The target was an HTH arsR-type domain-containing protein from Subtercola.

Target sequence: MSRGGPQPKMDPALAEVARLLQATPTRMAVLASLNIDGPQTRGELMSRLGLGVGAVQHQLMSLREIGLVVAVPLEEPDRYHRTEYRIASEALIAIYRTLGLGLGLTA

Starting minibinder: MSEASEKLKRILKRYIDDFVELYEEAKENGDDEDVEELLRFLRAYVAAFIEVYEKGLSPEEAEEKLEFYLQ

This is the structural model for those sequences.
């Protein structure tokens, strides 16, 4: 989101954070629920958010790839309904602070 | 083929493999709506994987393709 006229771009780290967060409604809903409602299985997220299995699983895998969500592994292969997902709170806070500082929202 | 492109191929293959497990379980359980949704995602992941393999897409380009295919 650029402002009018030529201005310095965000630093590369801030731009990368903004790109990785991609604030789609589904991603935000999953992040918010995990942060507010606590650790959940995929099925609990599906039920609580009214989202399909594909939409939720896609976000969980994407959020794990960028380090915002952590899964508690199960010993058995049937981890799809027993795995709990939780926010990596330190990572989320760091991204929030970096983004806020870059956008001037912390004042 | 860049190192970033190879990493992206591994990630997409991981997504495909995971969704295949979900699809097989949904099919075994008779969850027809889940089966249809999982197939939609699988088709999108496979299409994106093929384009990354053929064109060496960046992570940003791959994400755009996934969004396009998932519509």
């Amino acid at each position: 989101m650029s402002r009018g006229g030529p201005q310095p771009k965000m630093d590369p780290a801030l731009a990368e954070v903004a790109r990785l967060l991609q604030a789609t409604p589904t991603r935000m809903a999953v992040l918010a629920s995990l942060n507010i409602d606590g650790p959940q299985t995929r099925g609990e997220l599906m039920s609580r958010l009214g989202l399909g299995v594909g939409a939720v699983q896609h976000q969980l895998m994407s959020l794990r790839e960028i380090g915002l969500v952590v899964a508690v592994p199960l010993e058995e292969p049937d981890r799809y309904h027993r795995t709990e997902y939780r926010i990596a709170s330190e990572a989320l806070i760091a991204i929030y602070r970096t983004l806020g500082l870059g956008l001037g929202l912390t004042a | 083929m860049s190192e970033a492109s190879e990493k992206l191929k591994r990630i997409l293959k991981r997504y495909i493999d995971d969704f295949v497990e979900l699809y097989e379980e949904a099919k075994e359980n008779g969850d027809d709506e889940d089966v249809e949704e999982l197939l939609r995602f699988l088709r999108a992941y496979v299409a994106a994987f093929i384009e990354v393999y053929e064109k060496g897409l960046s992570p940003e380009e791959a994400e755009e393709k996934l969004e396009f295919y998932l519509q």

All structures and shifts in binding described here were computed, and none was measured.

Introducing L22F, E37F and E63A into the binder gave a decline in predicted binding. In the starting design, L22 had rested on target Q57 and Y80, E63 on target Q22, and E37 had hydrogen-bonded to the backbone of target V53, G54 and A55. Those residues begin a helix, where exposed amides suit a carboxylate. Phenylalanine could not cap them, which may have contributed, but this candidate had no reliable pose to inspect.

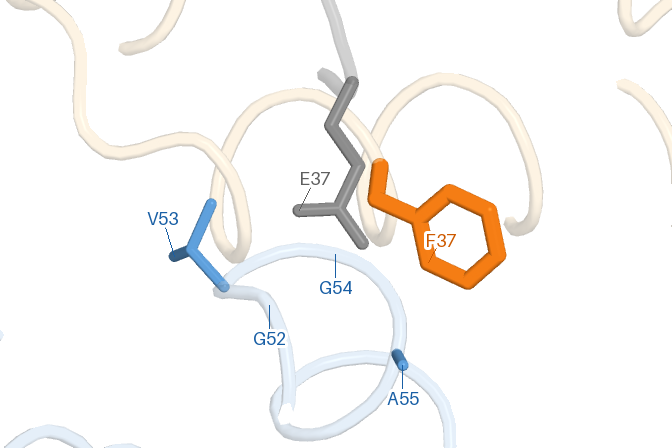
E37F overlaid on the earlier pose near target G52, V53, G54 and A55, with the old side chain gray, the new one orange and target residues blue. Each close-up shows one of several predicted models, with close polar atoms joined by dashes; the description keeps to bonds found in a majority of the models.

The outcome of Y45S was a predicted loss of binding. The tyrosine, on binder helix 2, had both packed against and hydrogen-bonded to target H58. Serine kept a hydroxyl but probably lacked the reach, and the docking became uncertain.

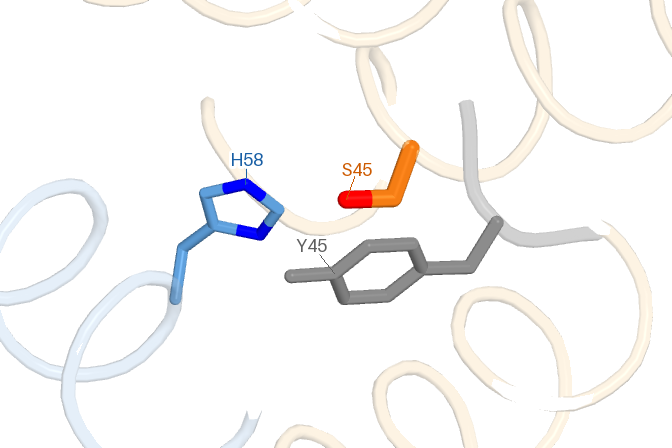
Y45S beside target H58.

With L38R, the binder was expected to bind less strongly. Leucine had made a nonpolar contact from helix 2 to target V53. A long, charged side chain presumably suited that spot poorly, though the complex was too uncertain to confirm it.

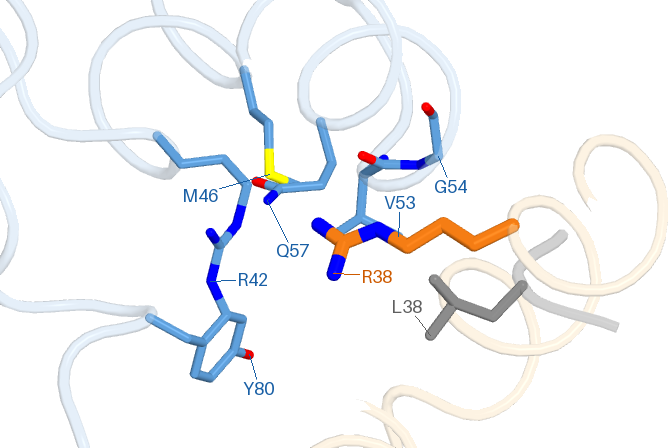
L38R overlaid on the earlier pose near target R42, V53 and Q57.

Together, F19L, D34E and E63V seemed to leave modelled affinity lower. Binder F19 had spanned target G54, Q57, H58 and M61, while D34 touched target V53. Shrinking that broad ring was a plausible cost, but without a dependable pose I could not separate the changes.

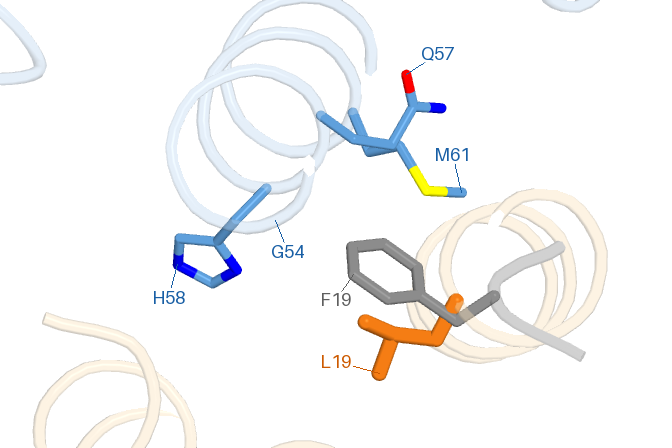
F19L overlaid on the earlier pose among target G54, Q57, H58 and M61.

When L22R went into the binder, predicted affinity fell. The leucine's packing from helix 1 against target Q57 and Y80 gave way to no clear arrangement, suggesting that a compact nonpolar group fitted better there.

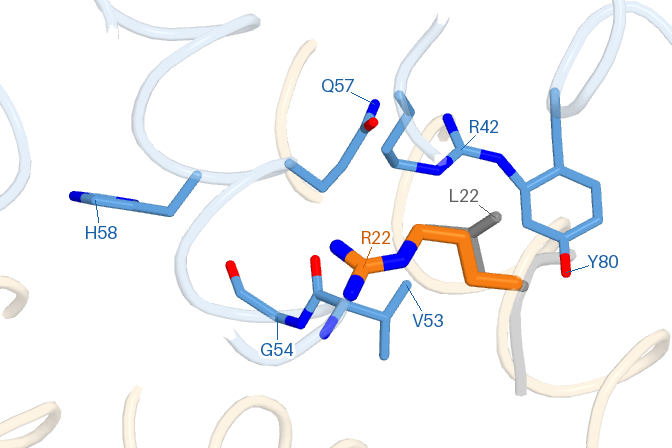
L22R overlaid on the earlier pose near target V53, Q57 and Y80.

Introducing Y15R, E37L and Y45H brought a decline in computed binding. Binder Y15 had lain on target M61 and hydrogen-bonded to the backbone of S62. This candidate replaced that ring, the helix-capping glutamate and the tyrosine facing target H58 all at once, and could not be placed reliably. The starting design remained the incumbent.

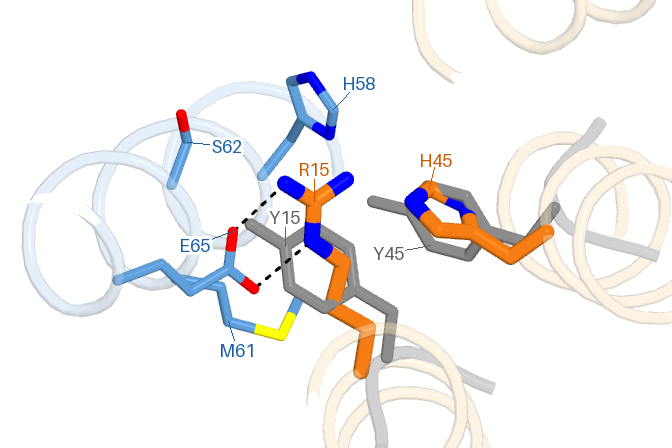
Y15R and Y45H with target H58, M61, S62 and E65.

The outcome of D18V, E21D and E67D was a large predicted gain in binding. On helix 1, D18 had hydrogen-bonded to target Q57 and touched M61; valine instead packed against target Q57, M61 and D78. Binder E21 had lacked a steady partner, whereas D21 formed a salt bridge with target R79. On helix 3, position 67 went from grazing target Q22 to grazing R19 as well.

Elsewhere, binder R14 gained packing on target M61, and Y15 on target H58, while F19 lost target M61, L22 lost target Y80, and E60 lost its salt bridge to target R19. Removing an acid near target D78 and pairing another with R79 made chemical sense, although no change was tested alone. All three were carried into the new incumbent.

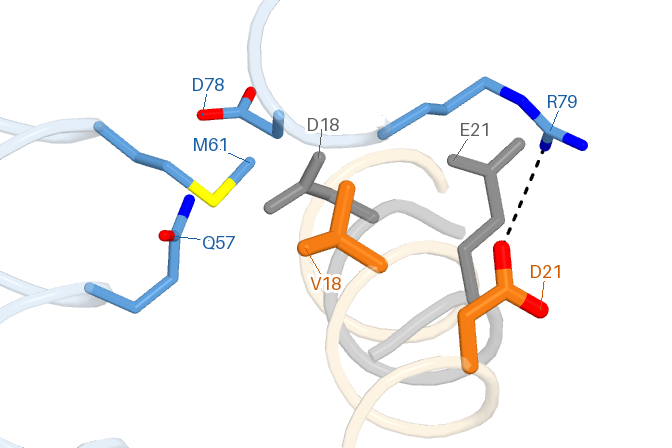
D18V and E21D with target Q57, M61, D78 and R79.

With F19I, E37Q and E61D, the binder was predicted to bind far less strongly. Binder E61 had no consistent partner, so suspicion fell on losing the F19 ring over target G54, Q57 and H58, and the E37 charge at the start of that target helix. No trustworthy pose emerged to settle it.

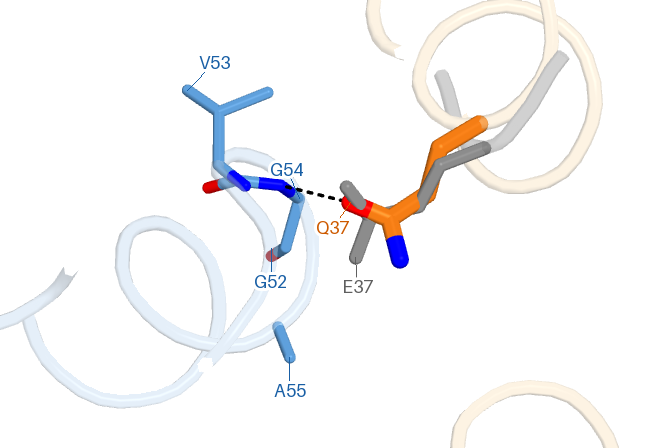
E37Q beside target G52, V53, G54 and A55.

The combination of V18W, E37N and L70D appeared to leave computed affinity far lower. Binder L70 had hydrogen-bonded through its backbone to target R27 and S62. Tryptophan may have crowded the site that valine filled, asparagine shortened the cap, and aspartate added charge, but the docking was unresolved.

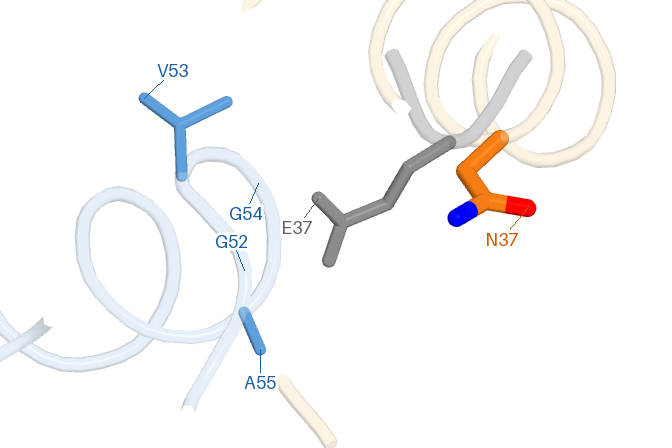
E37N overlaid on the earlier pose near target G52, V53, G54 and A55.

When I11A, E37N and E64Y were put in, predicted affinity dropped. Here the pose survived. Binder N37 kept the hydrogen bond to the target's G54 backbone but lost those to V53 and A55. A11 only brushed target E65, where isoleucine had packed, and position 64 had no steady partner before or after. Binder Y15 gained a hydrogen bond to target E65, while R14 approached the like-charged target R64. The incomplete cap was one likely cost among several.

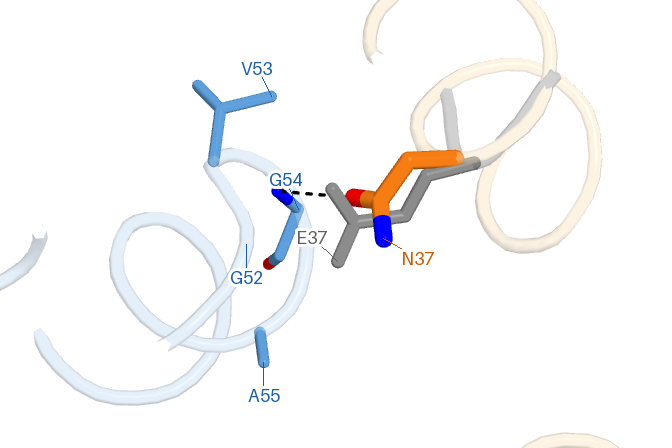
E37N beside target G52, V53, G54 and A55.

Introducing Y15F, L66R and Q71A gave an improvement in predicted binding. F15 stayed on target M61 but gave up the tyrosine's contacts with target H58 and S62. On helix 3, R66 made a salt bridge to target E65, where leucine had made no lasting contact. At the binder's C-terminus, A71 kept a backbone hydrogen bond to target Q59, lost the one to H58 and packed against Q22. The new charge pair was an attractive explanation, though not an isolated one. This candidate became the incumbent.

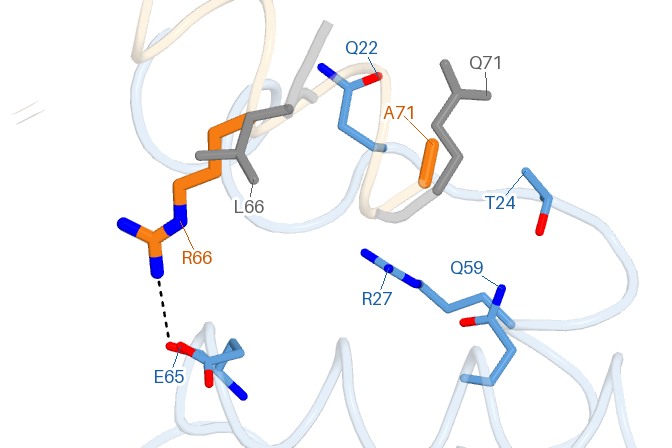
Q71A and L66R with target Q22, R27, Q59 and E65.

The outcome of F41Y was no real change in modelled binding. Either ring lay across target G54, A55 and H58 from helix 2, and the hydroxyl apparently added nothing useful. The incumbent kept F41.

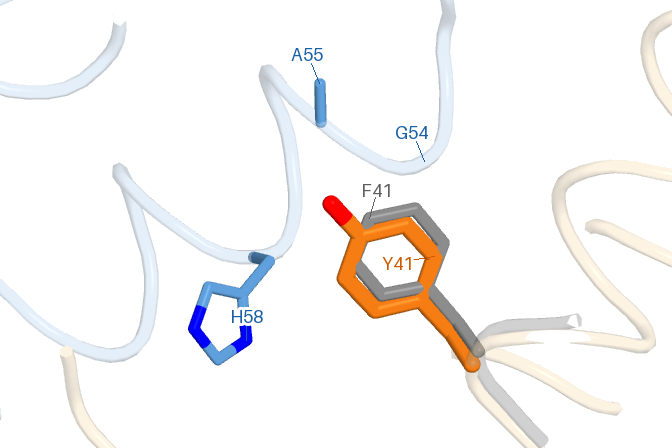
F41Y against target G54, A55 and H58.

Carrying I11K, F19N and Y69T, the binder was expected to bind much less strongly. I11 had leaned on target E65, and Y69 had only skimmed target H58. The candidate had no credible pose, and I suspected the small, polar replacement for F19. Every candidate lacking that ring had fared poorly, though always alongside other changes.

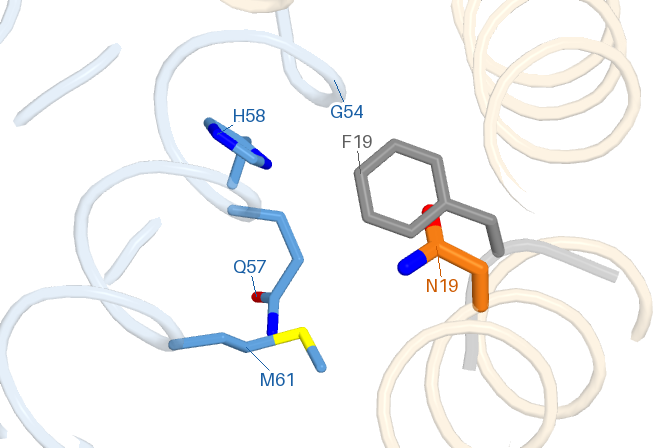
F19N among target G54, Q57, H58 and M61.

Combining L38P, F41Y and E64Y seemed to leave predicted affinity much lower. Since F41Y alone had been neutral and E64 scarcely reached target R3, proline was the likeliest cause. It would remove the leucine's packing on target V53 and could disrupt helix 2, though no reliable complex showed this.

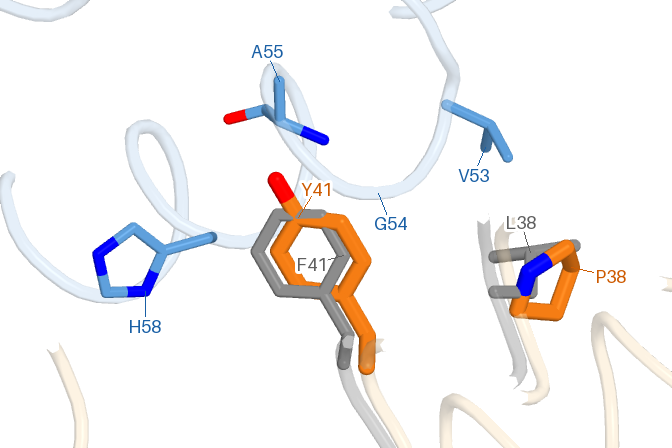
F41Y and L38P with target V53, G54, A55 and H58.

When F15M, E25H and D67Y went in, computed affinity held. M15 still packed on target M61, while H25 lost the glutamate's hydrogen bond to target H81. Binder D67 had by then formed a salt bridge with target R19; tyrosine instead packed on target R19 and L20 and hydrogen-bonded to E16. Gains and losses may have cancelled, and the incumbent stood.

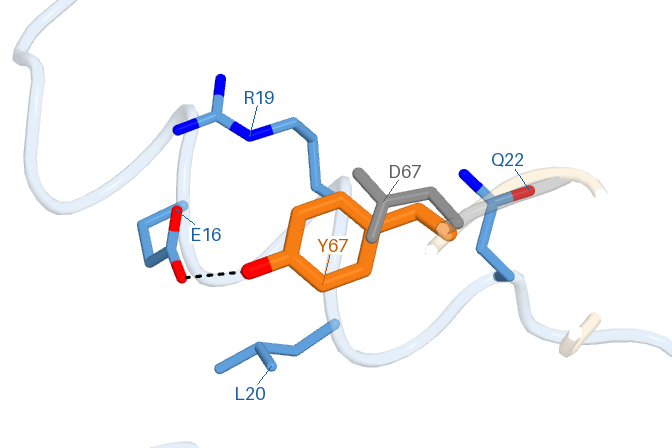
D67Y with target E16, R19, L20 and Q22.

Introducing Y69V improved predicted binding. The tyrosine on helix 3 had hardly met target H58, whereas V69 hydrogen-bonded to it through its own backbone, and binder L22 gained packing on target V53. The benefit was probably indirect, with a smaller side chain letting the main chain settle against the target. The change was kept.

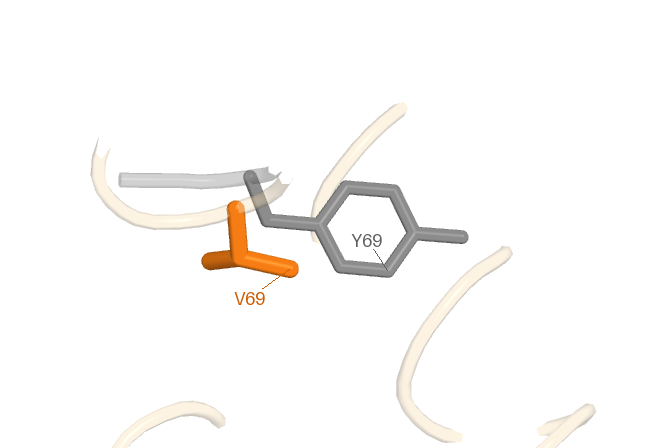
Y69V, with no target residue close enough to be drawn.

That candidate was the best overall, with predicted binding far better than the start and a confidently modelled interface. It carried Y15F, D18V, E21D, L66R, E67D, Y69V and Q71A.

Final sequence: MSEASEKLKRILKRFIDVFVDLYEEAKENGDDEDVEELLRFLRAYVAAFIEVYEKGLSPEEAEEKRDFVLA

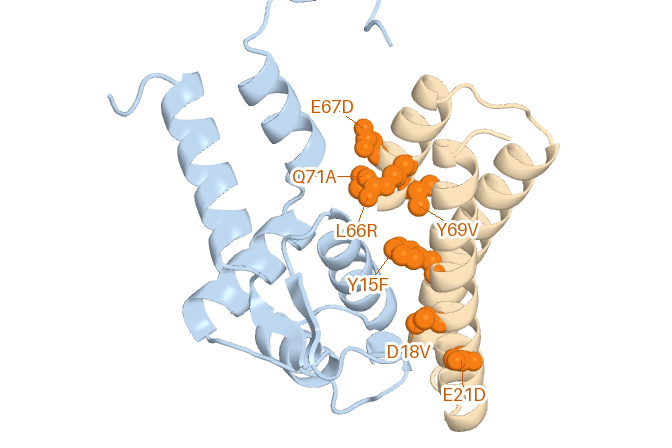
The final complex, with the target pale blue, the binder pale orange and side chains that differ from the start as orange spheres.

For this target, the predictions favored a largely nonpolar binder face over the target helix bearing V53, G54, Q57, H58 and M61. That meant aromatic rings at binder positions 19, 41 and 45, leucines at 22 and 38, a compact valine at 18, and a hydrophobic group such as phenylalanine or methionine at 15. Around that core they favored matched charges: binder E37 capping the same target helix, D21 facing target R79, R14 and R66 facing target E65, and an apparently replaceable D67 near target R19. Valine was preferred to tyrosine at 69, in a C-terminal stretch whose backbone hydrogen-bonded to target R27, H58, Q59 and S62.

The predictions disfavored arginine at binder position 22 or 38 and serine at 45. On the weaker evidence of combined changes, they also argued against removing the F19 ring, shortening or neutralizing E37, and putting proline into helix 2.